User: The target is a DUF1904 domain-containing protein from Mollicutes: MPIIKFSGLEKEQVNQFSKNIQTIAELVKADPKNIFVIWENSEVFVTEPSTKPIYVTVEWMARPDKEQLLADFIVDYFKDYSQKVWVFFTDVNSKLYAHRKKLG

The starting binder is this nanobody: QVQLQESGGGLVQPGGSLRLSCAASGFTLSSYTMSWVRQAPGEGREWVSTIMYSSGRTYYADSVKGRFTIARDNVKNTLYLLMDSLKSDDTAVYYCARLPTSLDGETYWGQGTQVTVSS

In silico complex, binder last:
């Protein structure tokens, strides 16, 4: 259900993060088959570029009880690489369509 | 090398208390996000609690909120799970785990300690 999008990273770094989908699913009590990790081929510009900034957006059906947990996991995952990880959540309402049906 | 060894499990009556310990070696425990996970017989694993590296924030599964407390002792390099008001549903093998980072993508698991709650 969460769609996790990363800007400010190389493709390979995001691919390595995606190997944690099972761990994330256990932490937030979600089906790992419904977790998507997306590399956005984008740079993040800040006043202190040595911080290696990462901008993360998460599209998720309202799980306010798990947002801090997922944000903390992402920040801690990159603790030895980046000094500036920003995680933003966007609630996606019942507008998911798949298999020629509205699913949620 | 990274090692995690749990202890403190045992047989306890409903309403009782236990303290589980997870001794860490080969790394500094306070530099990693740490979790407790349990598995009852014939069940999948169930996440129990997490303490975050950077913030020290603690998180609990709804089934244990208000009864369990995760804590760490950085001097002893040891993670704890303080369990109060134990119920039969808490019967499981309890594992501590070190969660992955960008530099080390592996989860490291202890061997587990058995907790049995029965009258």

How does it sit on the target?

Advisor: All structures and binding effects here are inferred by computation, not observed. Numbering runs sequentially along each chain rather than by an antibody scheme.

The binder's CDR1 and CDR2 loops lie along a target helix. Thr33, Ser54 and the backbone of Tyr53 hydrogen-bond to target Asp76, while Met52, Arg57 and Tyr59 gather around target Asp72. In CDR3, Leu99 rests on target Phe73, and Ser102 meets target Tyr77 and Phe78. Framework residues Arg45 and Trp47 reach Glu26 and Leu27 on another target helix. This design is the initial template, the best so far, against which a mutant is compared.

User: What happens with S54N and T101D?

Advisor: Predicted binding is far weaker. In the template, Ser54 hydrogen-bonds to target Asp76 and Thr101 lies against target Lys79. The mutant cannot be placed reliably, so there are no new contacts to explain the drop or to separate the two replacements.

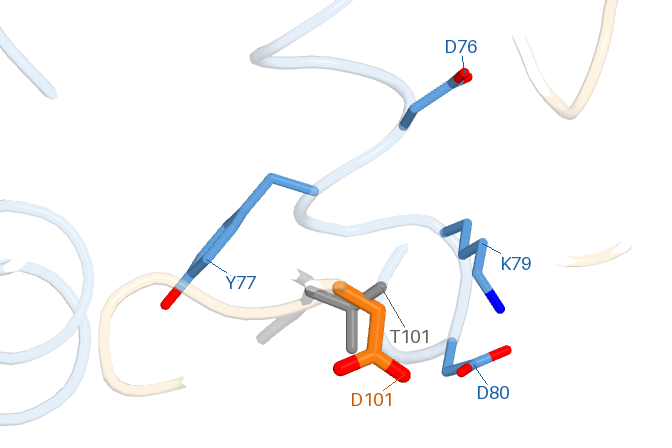
T101D overlaid on the template's pose, with the old side chain gray, the new one orange, and target Asp76, Tyr77, Lys79 and Asp80 blue. Dashes in these pictures mark polar contacts in a single prediction; the description keeps to bonds found in a majority of the models.

User: What about M52F?

Advisor: Computed binding goes up, and this mutant becomes the template. Met52 packs only against target Asp72, whereas Phe52 also reaches Leu69, Phe73 and Asp76. The broad ring probably covers the nonpolar patch beside those aspartates more fully.

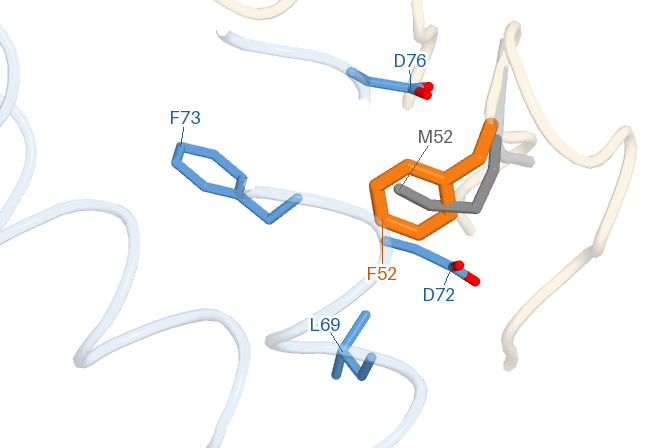
M52F with target Leu69, Asp72, Phe73 and Asp76.

User: And T101G with S102G?

Advisor: The pair is expected to hurt badly. Position 101 only grazes the target before and after. Gly102 keeps the backbone hydrogen bond with target Tyr77, but loses serine's additional bond and its packing on Tyr77 and Phe78. Binder Leu103 also leaves target Asp80. Lost packing and a floppier loop are both plausible causes.

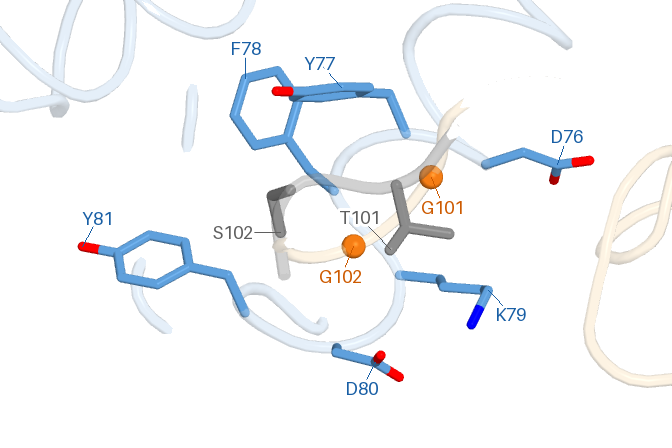
T101G and S102G with target residues Asp76 through Tyr81.

User: How does G105Y fare?

Advisor: Predicted binding is about the same, so the template stays. In CDR3, Gly105 brushes target Asn20, while Tyr105 lies against target Gln16. That gain may be offset elsewhere, as binder Leu99 leaves target Phe73 and binder Tyr59 loses its hydrogen bond to target Gln68.

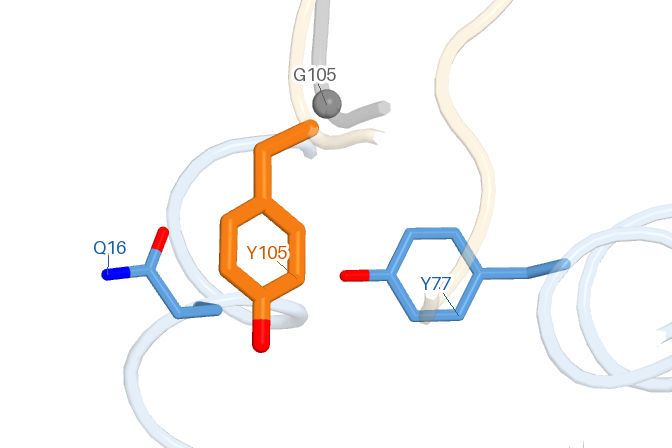
G105Y with target Gln16 and Tyr77.

User: What do Y53K and R57S do?

Advisor: This mutant underperforms by a wide margin in silico. Lys53 keeps tyrosine's contacts and adds a salt bridge to target Asp80, but Ser57 gives up arginine's salt bridge to target Asp72 and its packing on Gln68. Binder Ser31 also loses its hydrogen bond to target Lys79. Either replacement could contribute.

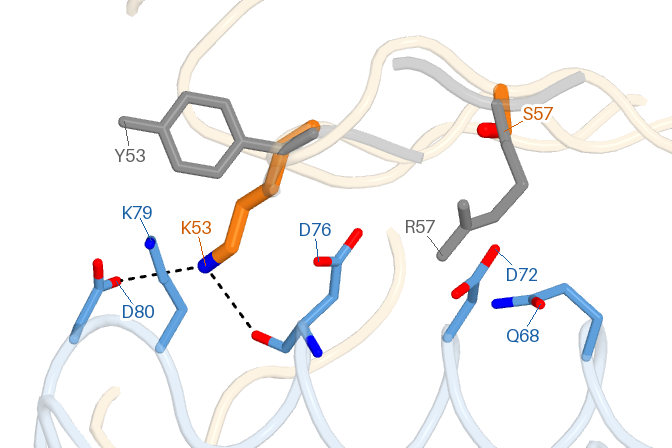
Y53K and R57S with target Gln68, Asp72, Asp76, Lys79 and Asp80.

User: And S102P?

Advisor: Computed binding goes down. Pro102 still touches target Tyr77, but no longer hydrogen-bonds to it or packs against target Phe78. Proline has no backbone NH to donate, which likely suits this spot poorly. Contacts gained elsewhere do not make up the difference.

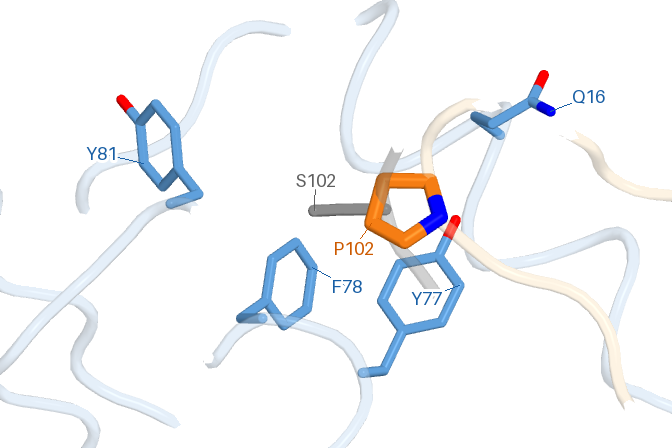
S102P with target Gln16, Tyr77, Phe78 and Tyr81.

User: What about F52L together with Y53F?

Advisor: Predicted binding is much weaker. Leu52 retains target Asp72 but loses Leu69, Phe73 and Asp76, while Phe53 makes the same contacts as tyrosine. That points toward position 52, although a paired change cannot establish it.

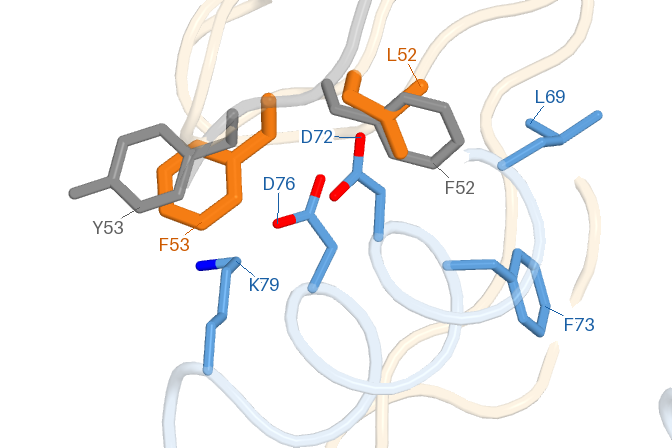
F52L and Y53F with target Leu69, Asp72, Phe73, Asp76 and Lys79.

User: How does S54K compare?

Advisor: It is expected to hurt severely. Ser54 hydrogen-bonds to target Asp76 through both backbone and side chain, and no dependable arrangement emerges for the mutant. A long lysine may not fit where serine does, despite a charge that complements aspartate, but that is conjecture.

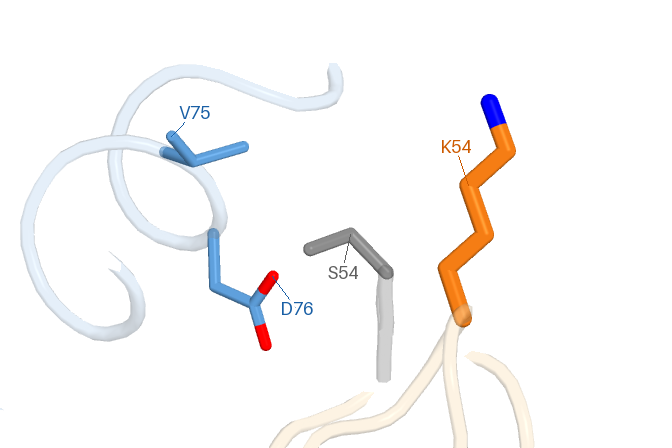
S54K overlaid on the template's pose, with target Val75 and Asp76.

User: What happens with Y59H and S102I?

Advisor: The mutant outperforms the template in silico, and both replacements carry forward. Ile102 keeps the backbone bond with target Tyr77 and extends its packing from Tyr77 and Phe78 to Gln13 and Tyr81. His59 stays against target Leu69 but loses tyrosine's hydrogen bonds. A hydrophobic side chain among the target's aromatic rings seems the likelier benefit, though neither replacement is isolated.

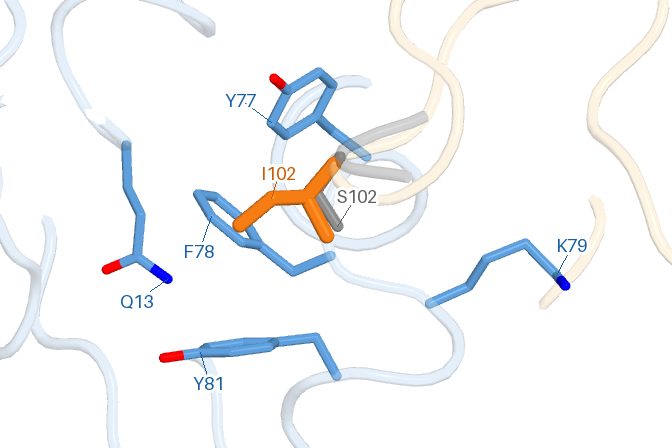
S102I with target Gln13, Tyr77, Phe78 and Tyr81.

User: And R57G?

Advisor: Computed binding goes down sharply. Arg57 lies along target Gln68 and forms a salt bridge with Asp72, whereas glycine makes no lasting contact. Binder His59 picks up both target residues, but apparently cannot stand in for the long, positively charged arginine.

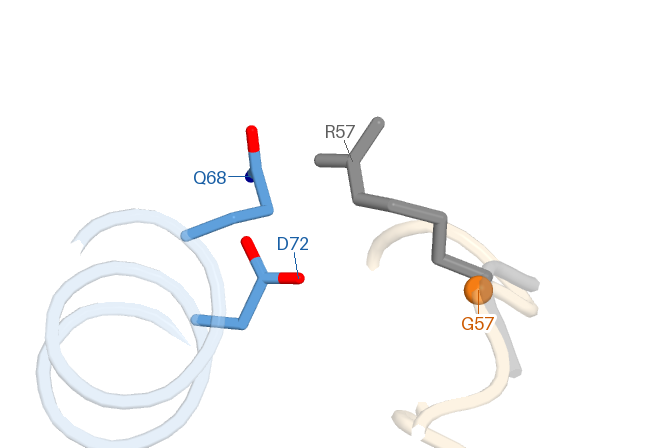
R57G with target Gln68 and Asp72.

User: What do T33I and H59Y do?

Advisor: Predicted binding hardly moves, and the template stays. Ile33 trades a hydrogen bond to target Asp76 for packing on Phe73 and Asp76. Tyr59 regains hydrogen bonds to target Leu69 and Asp72, while the framework loses salt bridges to target Glu26 and Lys29. These changes may cancel.

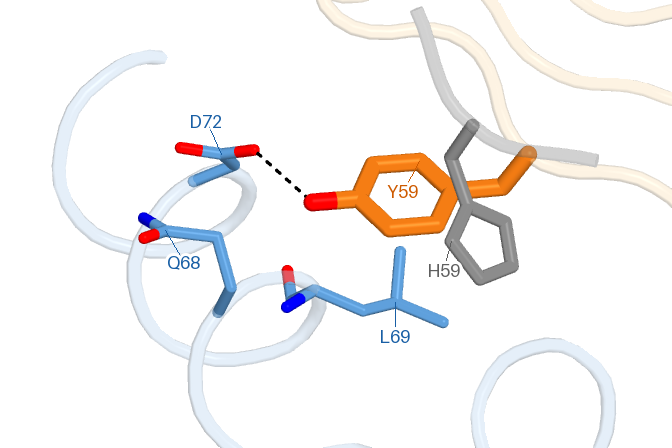
H59Y with target Gln68, Leu69 and Asp72.

User: What about Y53K alone?

Advisor: Predicted binding is weaker. Lys53 keeps the contacts with target Asp76 and Lys79 and again forms a salt bridge with Asp80. As in the earlier lysine mutant, binder Ser31 loses its bond to target Lys79, and here some framework contacts go too. A ring may support the surrounding interface better than an added charge does.

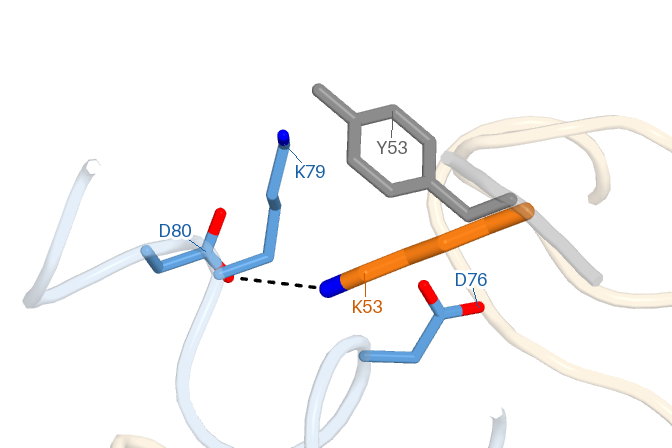
Y53K with target Asp76, Lys79 and Asp80.

User: And Y53H with G105I?

Advisor: Computed binding holds level, so neither is kept. His53 preserves tyrosine's contacts with target Asp76 and Lys79, consistent with another ring serving there. Ile105 reaches target Gln16 where glycine has no stable contact, without a net benefit for the pair.

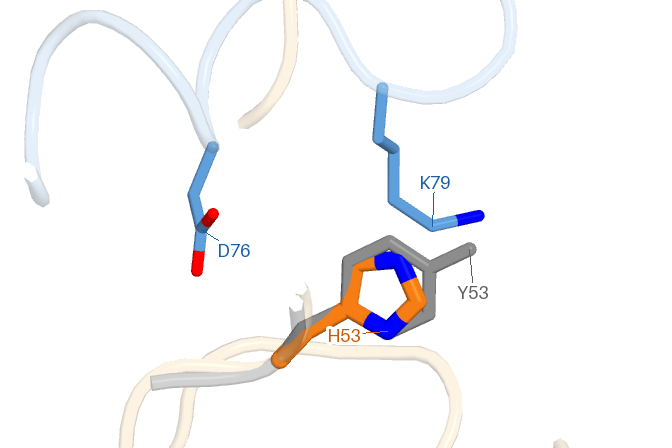
Y53H with target Asp76 and Lys79.

User: How does F52I fare?

Advisor: It underperforms in silico. Like methionine and leucine, Ile52 packs only against target Asp72, giving up Leu69, Phe73 and Asp76. Hydrophobicity alone seems insufficient without the breadth of phenylalanine's ring.

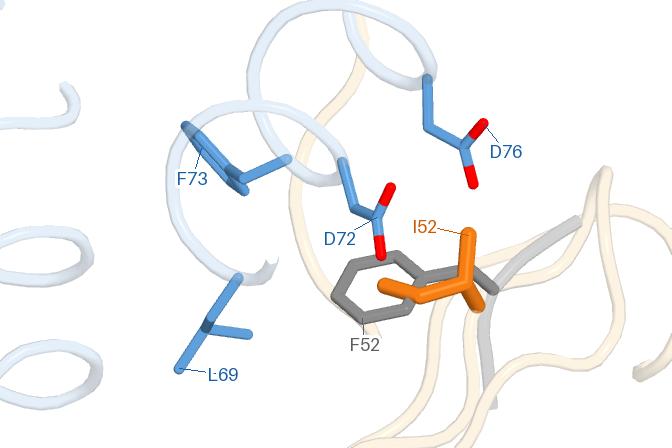
F52I with target Leu69, Asp72, Phe73 and Asp76.

User: What does I102F do?

Advisor: It is expected to make little difference, and Ile102 stays. Phe102 meets the same target residues, Gln13, Tyr77, Phe78 and Tyr81, and keeps the backbone bond. This site appears to accept either a branched or an aromatic hydrophobic side chain.

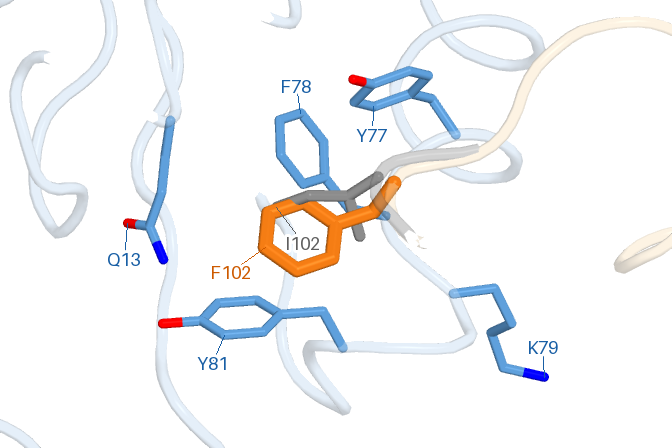
I102F with target Gln13, Tyr77, Phe78 and Tyr81.

User: What about G105Y on the current template?

Advisor: Predicted binding is stronger, and Tyr105 joins the template. The contacts do not explain this well. Glycine has no persistent partner, and tyrosine only skims target Gln16. Elsewhere, binder Arg45 gains packing on target Glu26, and binder Ser54 loses its backbone bond to target Asp76. The same replacement is neutral before Y59H and S102I, so its effect seems to depend on context.

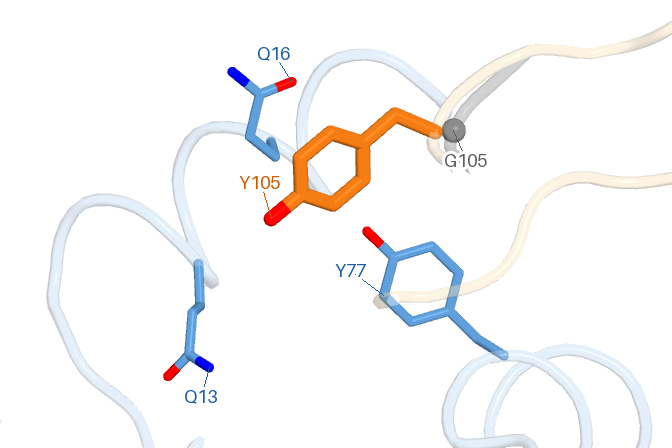
G105Y with target Gln13, Gln16 and Tyr77.

User: And F52R?

Advisor: Computed binding goes down steeply. Arg52 forms salt bridges with target Asp72 and Asp76 but abandons Leu69 and Phe73. Binder Tyr32 and Trp47 also lose contacts. Despite the acidic neighbours, covering the nonpolar patch appears to be worth more here than pairing charges.

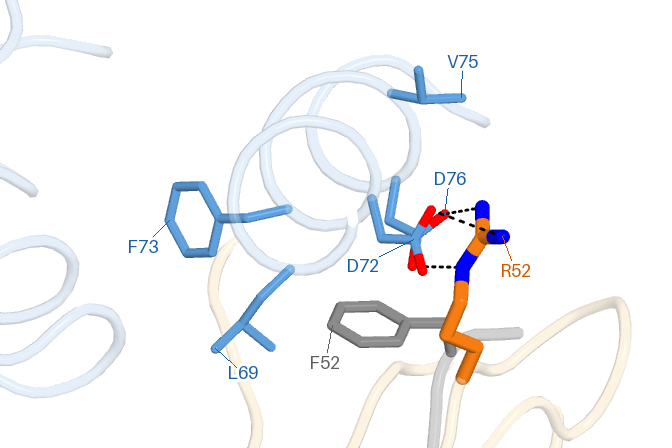
F52R with target Leu69, Asp72, Phe73 and Asp76.

User: How does Y53F compare?

Advisor: It roughly ties with the template in silico and is not kept. Phe53 retains the backbone bond to target Asp76 and the packing on Asp76 and Lys79, so the hydroxyl looks dispensable. This also supports F52L as the main liability in the earlier pair.

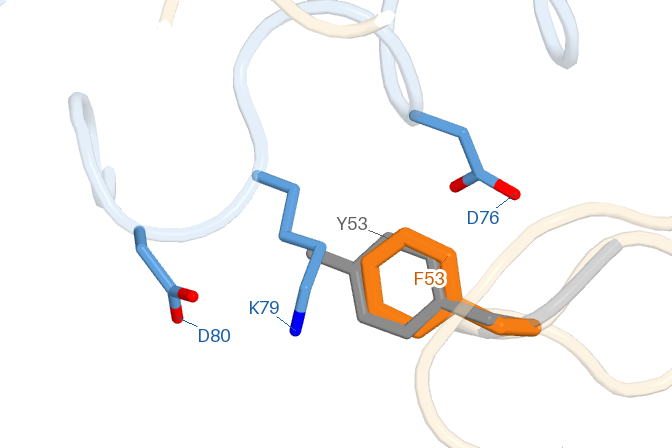
Y53F with target Asp76, Lys79 and Asp80.

User: What happens with L99W?

Advisor: Predicted binding is essentially unchanged, so Leu99 stays. Trp99 keeps target Phe73 and adds Leu27, but binder Trp47 loses its own contact with that leucine. One tryptophan may simply take over from the other.

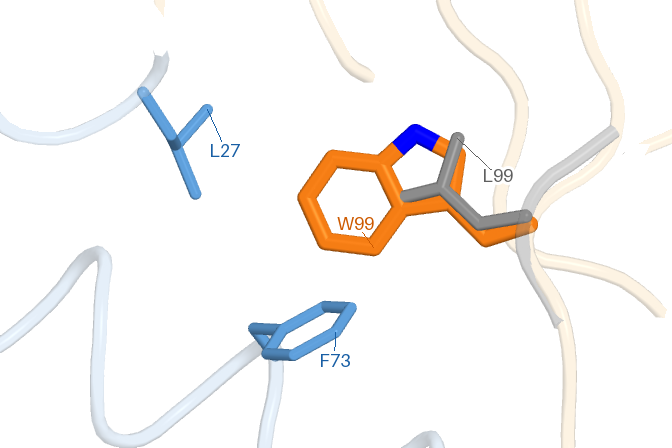
L99W with target Leu27 and Phe73.

User: Which design is best overall?

Advisor: The one carrying M52F, Y59H, S102I and G105Y, with far stronger predicted binding than the start and a confidently modelled interface: QVQLQESGGGLVQPGGSLRLSCAASGFTLSSYTMSWVRQAPGEGREWVSTIFYSSGRTHYADSVKGRFTIARDNVKNTLYLLMDSLKSDDTAVYYCARLPTILDYETYWGQGTQVTVSS

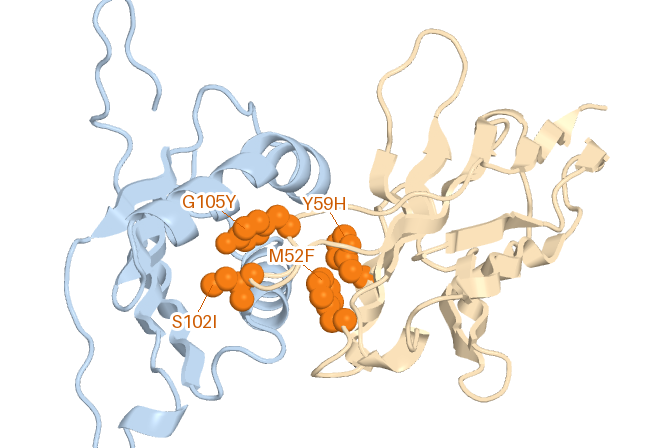
The final complex, with the target pale blue, the binder pale orange, and side chains that differ from the start as orange spheres.

User: What does this target want from a binder?

Advisor: The predictions favor hydrophobic packing in two places. One is phenylalanine at binder position 52, over target Leu69 and Phe73. The other is isoleucine or phenylalanine at 102, against target Tyr77, Phe78 and Tyr81, with its backbone free to hydrogen-bond.

Around these, they favor Arg57 paired with target Asp72, a small serine at 54 bonding to target Asp76, and an aromatic ring at 53 against target Lys79. Tyrosine at 105 is expected to help in the final background, for unclear reasons. Binder position 99 accepts leucine or tryptophan, and 33 and 59 look tolerant, though they change only in pairs.

The predictions argue against aliphatic side chains or arginine at 52, lysine at 53 or 54, shortening Arg57, proline at 102, and glycines at both 101 and 102. On this acidic surface, a new salt bridge is not expected to repay the loss of a well-placed ring.